Fitting a helical minibinder to a tRNA methyltransferase

How does a small helical protein hold on to a surface where oily and charged groups sit side by side? The site on this actinomycete tRNA (guanine(37)-N(1))-methyltransferase mixes valines and leucines with acids and arginines. A binder must cover the nonpolar groups without depriving the polar ones of partners.

The target sequence: MELTEVRPEDCPELLVLQRCCWVQEAVLNDTLDIPALHETLEDVRDWAKTWSVWVLRQDHRLVGAVRARLEGDRWELGRLMVAPDLAGRGLGRRLLEHAEAHAPAEARRFALFTGARSTRNITLYQRAGYRLTDAPAAGGHISGAVYLEKEVTQRY

The 84-residue starting binder: SSSFEAAYEFMDELQALFIKLMRRRRRRRDDDGDRDDLRRLRDALESAEKRAARVLSNPDARTYVRTFLLSMRRYAESVARLRR

Predicted starting complex, target first:
């Protein structure tokens, strides 16, 4: 499987993957009020230009993605997705680690959110060293979400 | 338009139908009406799967649509279990 930066031509396929992943989140959290389900192709093209975005391919199919951007001293991760037919193979952890490794020097914290009933995602993040936190004061509050953070650790 | 544009447009159509049916279910108190709506959703999803197989030539696009339909069927079944 190959992990690369997103290209503009990937955006239609990326939106298709996003629909597949976030309908499952809607099922799990019993809500259709999820921005990722309602984003348009133009929305995806827009954030693909302004966020750092990495995609994972198996042969020619997009099977995973993650995005990140710097917000103050926080490296905000989001849109972490794995093709549902490939769940449970460690691909989510691989994407998470890749995005963390690309944090700019200014980042002091990794930050993300997930649905409160998305126990598999919460377990993944907690095993990666994240802890539950309050919603960010300056950011938008997302109903039905929990927020997690991890300090960027510098050794030596 | 590309096969992936056709795929997400197809998914959006199904999502809109799904939202409409789920909103009606929340307003109803009749278990017979709930079973009828769930049957109609399952029939629509099966019909959509057959349409997708005919119109989407790209195998990856077909895989995405099939995966999406499976998730919607699981949700419908989950809702049915909550009524028992």

The binder meets the site with its first and third helices. All structures here are computed, and every change in binding is a prediction rather than a measurement. Each trial alters the current lead, initially the starting binder, and its swaps are kept only if they improve on it.

1. What does reversing a charge with R74D do? Binder Arg74, on the third helix, only grazes target Gln24. The swap is predicted to be harmless, but brings no gain. Asp74 makes no lasting contact, so this position probably contributes little.

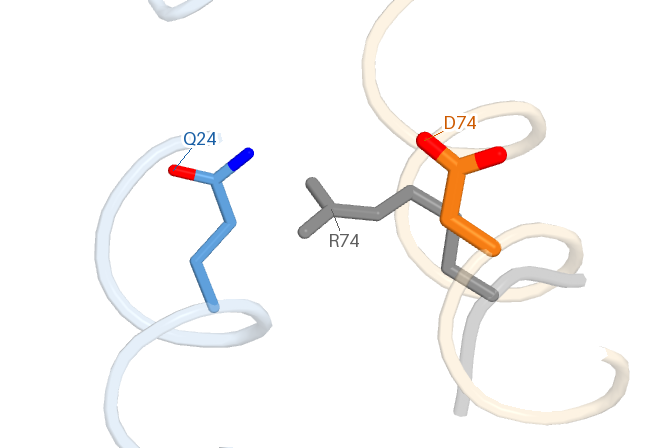
R74D near target Gln24, with the old side chain gray, the new one orange and target residues blue. Throughout, dashed lines are the polar contacts of just the one model drawn; the description keeps to bonds found in a majority of the models.

2. How does the binder take R26N/Y64F? Its Arg26 forms a salt bridge with target Asp30, while its Tyr64 lies against target Glu13, Val16, Leu17, Cys20 and Arg61, hydrogen-bonding to Glu13 and the Leu62 backbone. The pair is expected to leave affinity about unchanged. Asn26 just brushes Asp30, and Phe64 keeps the packing without the hydrogen bonds. Those polar links may earn little beyond the cost of shedding water.

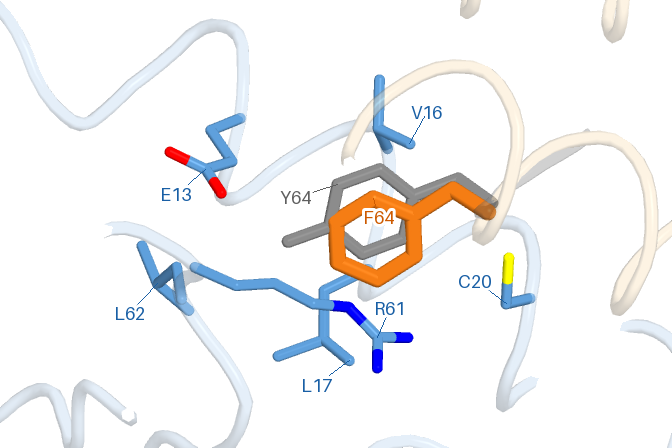
Y64F among target Glu13, Val16, Leu17, Cys20, Arg61 and Leu62.

3. Does one methylene matter in Q15N? Binder Gln15, on the first helix, rests against target Leu37 and hydrogen-bonds to its backbone. Shortening it is predicted to destabilize the complex. Asn15 keeps the bond but lies against target Arg19 instead of Leu37, suggesting that glutamine's length lets it bond and pack at once.

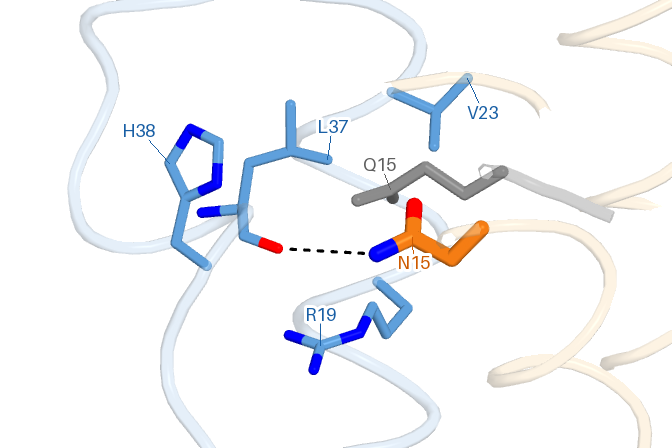
Q15N with target Arg19, Val23, Leu37 and His38.

4. What follows when D12K/D60N removes two acids? Binder Asp12 pairs with target Arg19, and binder Asp60 leans on target Arg61 near the similarly charged Glu13. Predicted binding hardly moves. Lys12 finds no regular partner, Asn60 stays against Arg61 without the repulsion, and binder Gln15 gains a hydrogen bond to Arg19. Losses and gains may cancel, or neither acid may matter much.

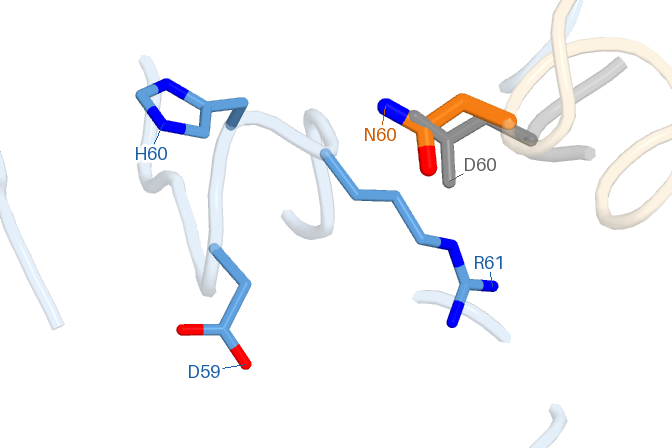
D60N beside target Asp59, His60 and Arg61.

5. What if F18M exchanges a ring for a flexible chain? Binder Phe18 has only a glancing contact with target Leu32. This is predicted to be harmless, and the lead stays. Met18 settles against target Val23, so one nonpolar side chain seems to serve about as well as the other.

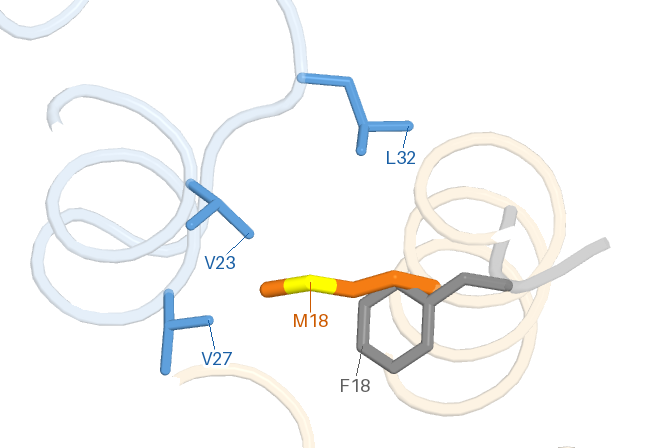
F18M near target Val23, Val27 and Leu32.

6. And the same exchange at F4M? Binder Phe4, near the start of the first helix, covers target Pro12 and Glu13. Here methionine is expected to reduce affinity. It reaches only Glu13, and binder Tyr8 also slips off target Pro12 and Val16. A broad ring probably suits the proline's surface better than a narrow chain.

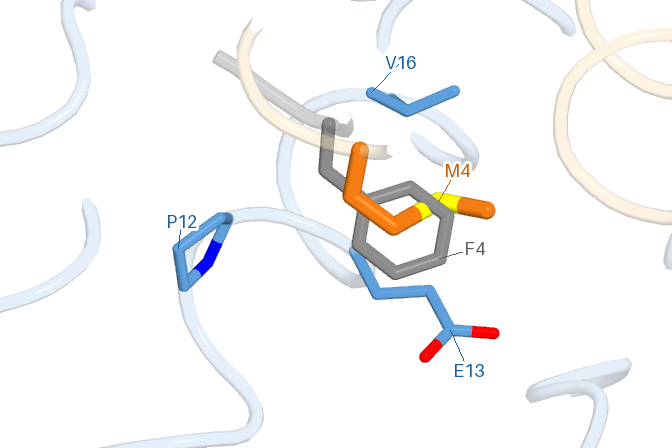
F4M with target Pro12, Glu13 and Val16.

7. What does extra bulk do in M11W? Binder Met11 sits against target Val16 and Arg19. Tryptophan is predicted to destabilize the complex severely. The binder can no longer be placed reliably, so there are no new contacts to read. Crowding by the rigid indole is plausible, but remains a guess.

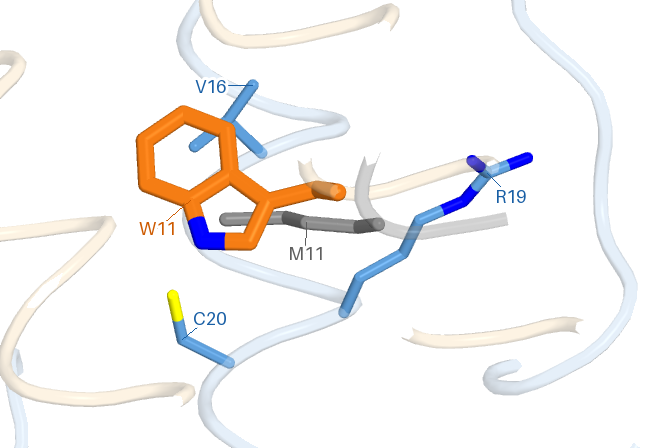
M11W with target Val16, Arg19 and Cys20.

8. How do two long side chains fare in Q15R/Y75M? Binder Gln15 bonds to the target's Leu37 backbone, and binder Tyr75 touches target Val27 and hydrogen-bonds to Asp30. Together the swaps are predicted to be harmful. Arg15 still touches Leu37 but loses the bond and brings positive charge beside target Arg19. Met75 lies on Val23 and Val27 without bonding to Asp30. Repulsion is a likely cause, though either swap could be responsible.

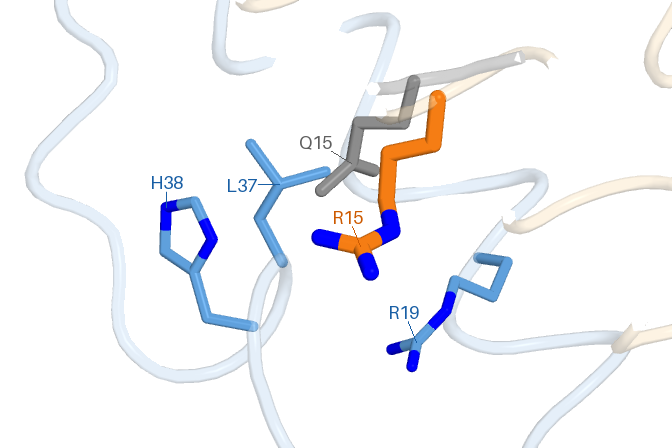
Q15R with target Arg19, Leu37 and His38.

9. What happens when A7M/S71M enlarges two small residues? Binder Ala7 skims target Val16, and binder Ser71 hydrogen-bonds to target Gln24. Affinity is expected to fall sharply. The binder shifts on the target, with Met7 lacking a consistent partner and Met71 meeting Cys20 instead of Gln24. At least one of these positions probably has too little room for methionine.

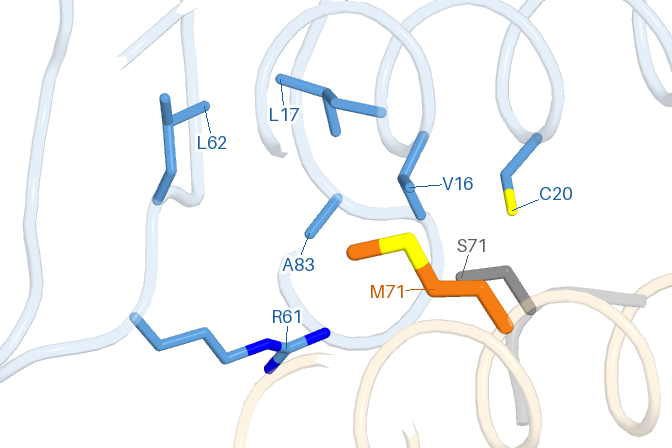
S71M, with the old binder overlaid on the new pose, near target Val16, Leu17, Cys20, Arg61, Leu62 and Ala83.

10. What comes of a smaller ring in Y64H? Binder Tyr64 spans target Glu13, Val16, Leu17, Cys20 and Arg61, bonding to Glu13 and the Leu62 backbone. Histidine is predicted to stabilize the complex greatly, and this design becomes the current lead. His64 keeps both hydrogen bonds while leaving Leu17 and Cys20. Elsewhere, binder Phe4 gains target Val16 and binder Met22 gains target Thr31. Since phenylalanine brought no gain in trial 2, the advantage may lie in making those bonds from a compact ring that lets the helices seat better.

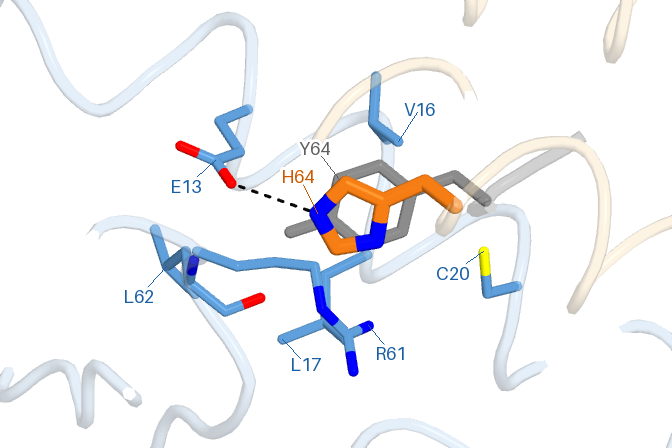
Y64H among target Glu13, Val16, Leu17, Cys20, Arg61 and Leu62.

11. How does a short, branched residue serve in F4V? In the current lead, binder Phe4 touches target Pro12, Glu13 and Val16. The swap is predicted to be very harmful. Val4 retains only Glu13, and binder Met11 loses target Arg19. As with methionine, Pro12 is abandoned, which suggests that this position needs the ring's breadth as well as its nonpolar character.

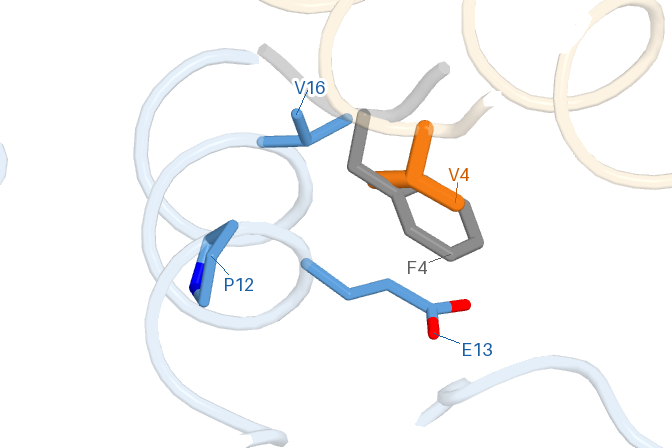
F4V with target Pro12, Glu13 and Val16.

12. What does added polarity do in F18E/F68Y? Binder Phe18 now lies across target Val23, Ala26 and Val27, and binder Phe68 meets target Arg19 and Cys20. The combination is expected to reduce affinity. Glu18 scarcely reaches the valines, Tyr68 keeps the old contacts and adds Val23, and binder Met22 loses target Asp30 and Thr31. A carboxylate facing a nonpolar patch is the likelier culprit, but neither swap is tested alone.

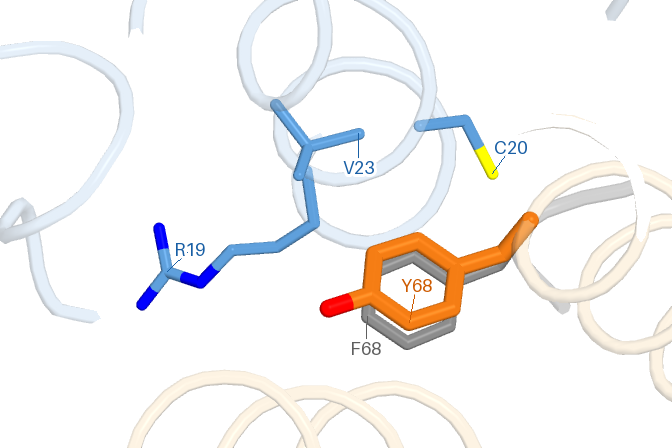
F68Y with target Arg19, Cys20 and Val23.

13. What about Y8L/M11Q, a turn apart on the first helix? Binder Tyr8 contacts target Pro12, Leu15, Val16 and Leu41, and binder Met11 contacts target Val16 and Arg19. The pair is predicted to be helpful and joins His64 in the current lead. Leu8 fits against Leu15, Val16 and Arg19, with a backbone hydrogen bond to Arg19. Gln11 keeps methionine's contacts and adds a bond to the Val16 backbone. The new bonds may outweigh the packing given up, though the credit cannot be divided between the swaps.

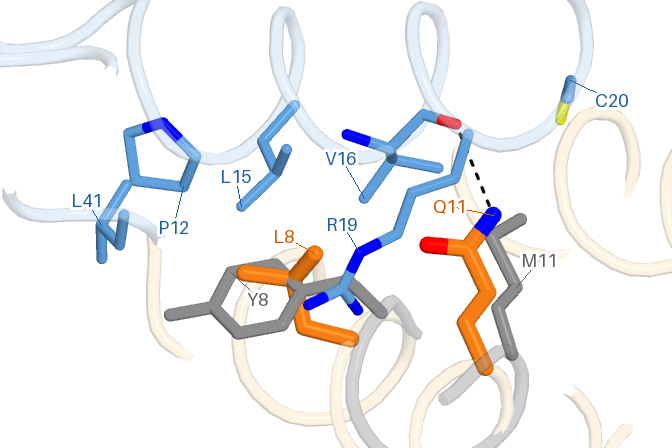
Y8L/M11Q with target Pro12, Leu15, Val16, Arg19, Cys20 and Leu41.

14. How does the far end of that helix respond to M22L/R26N? Binder Met22 stretches over target Ala26, Asp30, Thr31 and Leu32, while binder Arg26 holds Asp30 by a salt bridge and a bond to its backbone. The complex is predicted to be destabilized. Leu22 keeps only Leu32, and Asn26 hardly meets Asp30. Because R26N was tolerated in trial 2, suspicion falls on losing methionine's reach, although Arg26 may matter more in this lead.

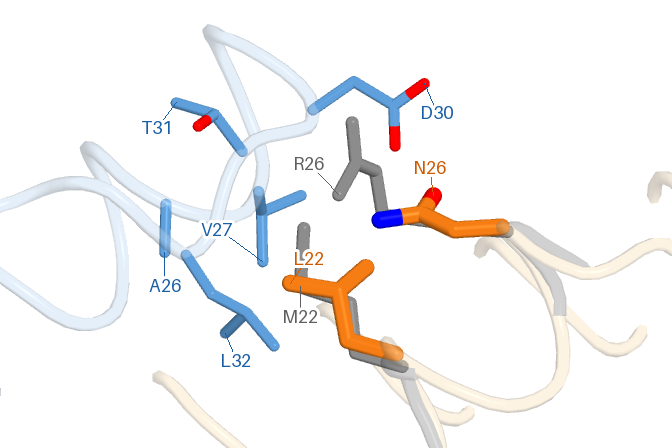
M22L/R26N with target Ala26, Val27, Asp30, Thr31 and Leu32.

15. What changes when S1M/S71T replaces two serines? Binder Ser1, at the chain's tip, grazes target Pro12, and binder Ser71 bonds to target Gln24. No real change in affinity is expected, so neither swap is kept. Met1 makes no persistent contact, and Thr71 trades the bond for packing against Val23 and Gln24. Position 71 apparently accepts a modest increase in size.

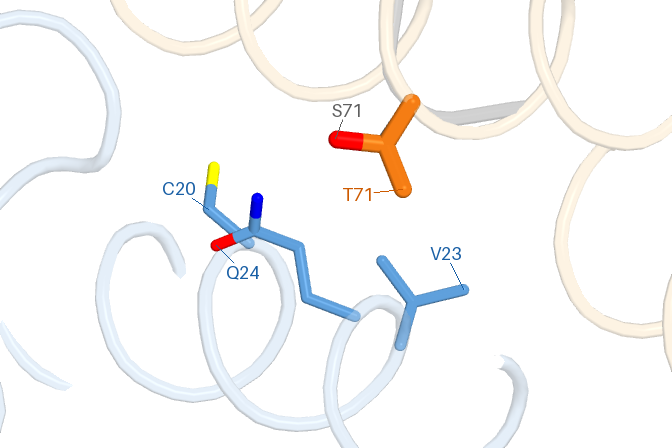
S71T with target Cys20, Val23 and Gln24.

16. Where does D60E/H64F take the third helix? Binder Asp60 now touches target Arg61 and bonds to its backbone, while binder His64 bonds to target Glu13 and the Leu62 backbone. The swaps are predicted to destabilize the complex markedly. Glu60 and Phe64 both still pack against the target, but those hydrogen bonds vanish. Phenylalanine roughly matched tyrosine earlier, so giving up histidine probably explains much of the loss, though Glu60 may contribute.

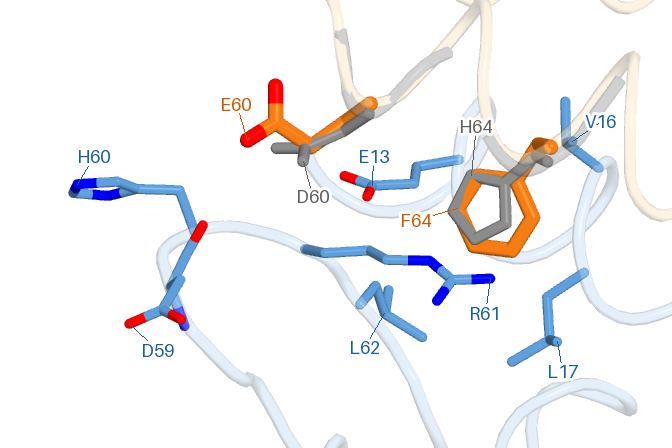
D60E/H64F with target Glu13, Val16, Leu17, Asp59, His60, Arg61 and Leu62.

The best design comes from trial 13 and carries Y8L/M11Q/Y64H. Its interface is modelled with confidence, and it is expected to bind much more strongly than the starting binder.

Its sequence: SSSFEAALEFQDELQALFIKLMRRRRRRRDDDGDRDDLRRLRDALESAEKRAARVLSNPDARTHVRTFLLSMRRYAESVARLRR

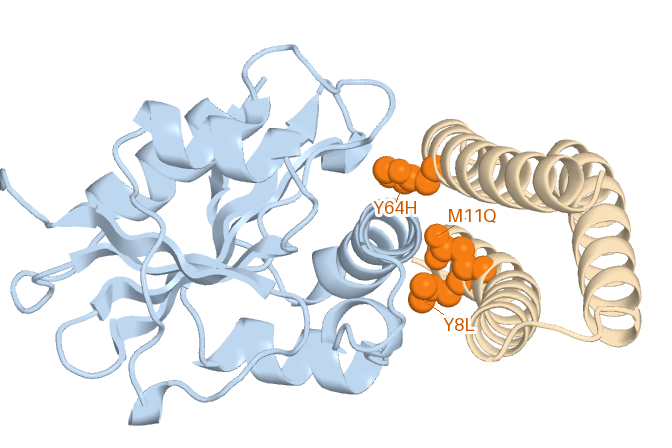
The final complex, with the target pale blue, the binder pale orange and the side chains that differ from the start as orange spheres.

So what does this target want? The predictions most clearly favor a compact, hydrogen-bonding histidine at binder position 64, facing target Glu13 and the Leu62 backbone, and a broad phenylalanine at position 4, covering target Pro12. They favor binder Leu8 and Gln11 as a pair around target Val16 and Arg19, and a glutamine at 15, long enough to touch target Leu37 while bonding to its backbone. On weaker evidence from paired swaps, they favor a nonpolar residue at 18, methionine at 22 with arginine at 26 beside the target's Asp30 loop, and small residues at 7 and 71.

The predictions argue against tryptophan at binder position 11, valine or methionine at 4 and asparagine at 15, and more tentatively against positive charge at 15, an acid at 18 and phenylalanine in place of His64. Binder positions 1 and 74 appear forgiving. Overall, they favor side chains sized to pack closely while reaching the target's polar groups, especially its backbone.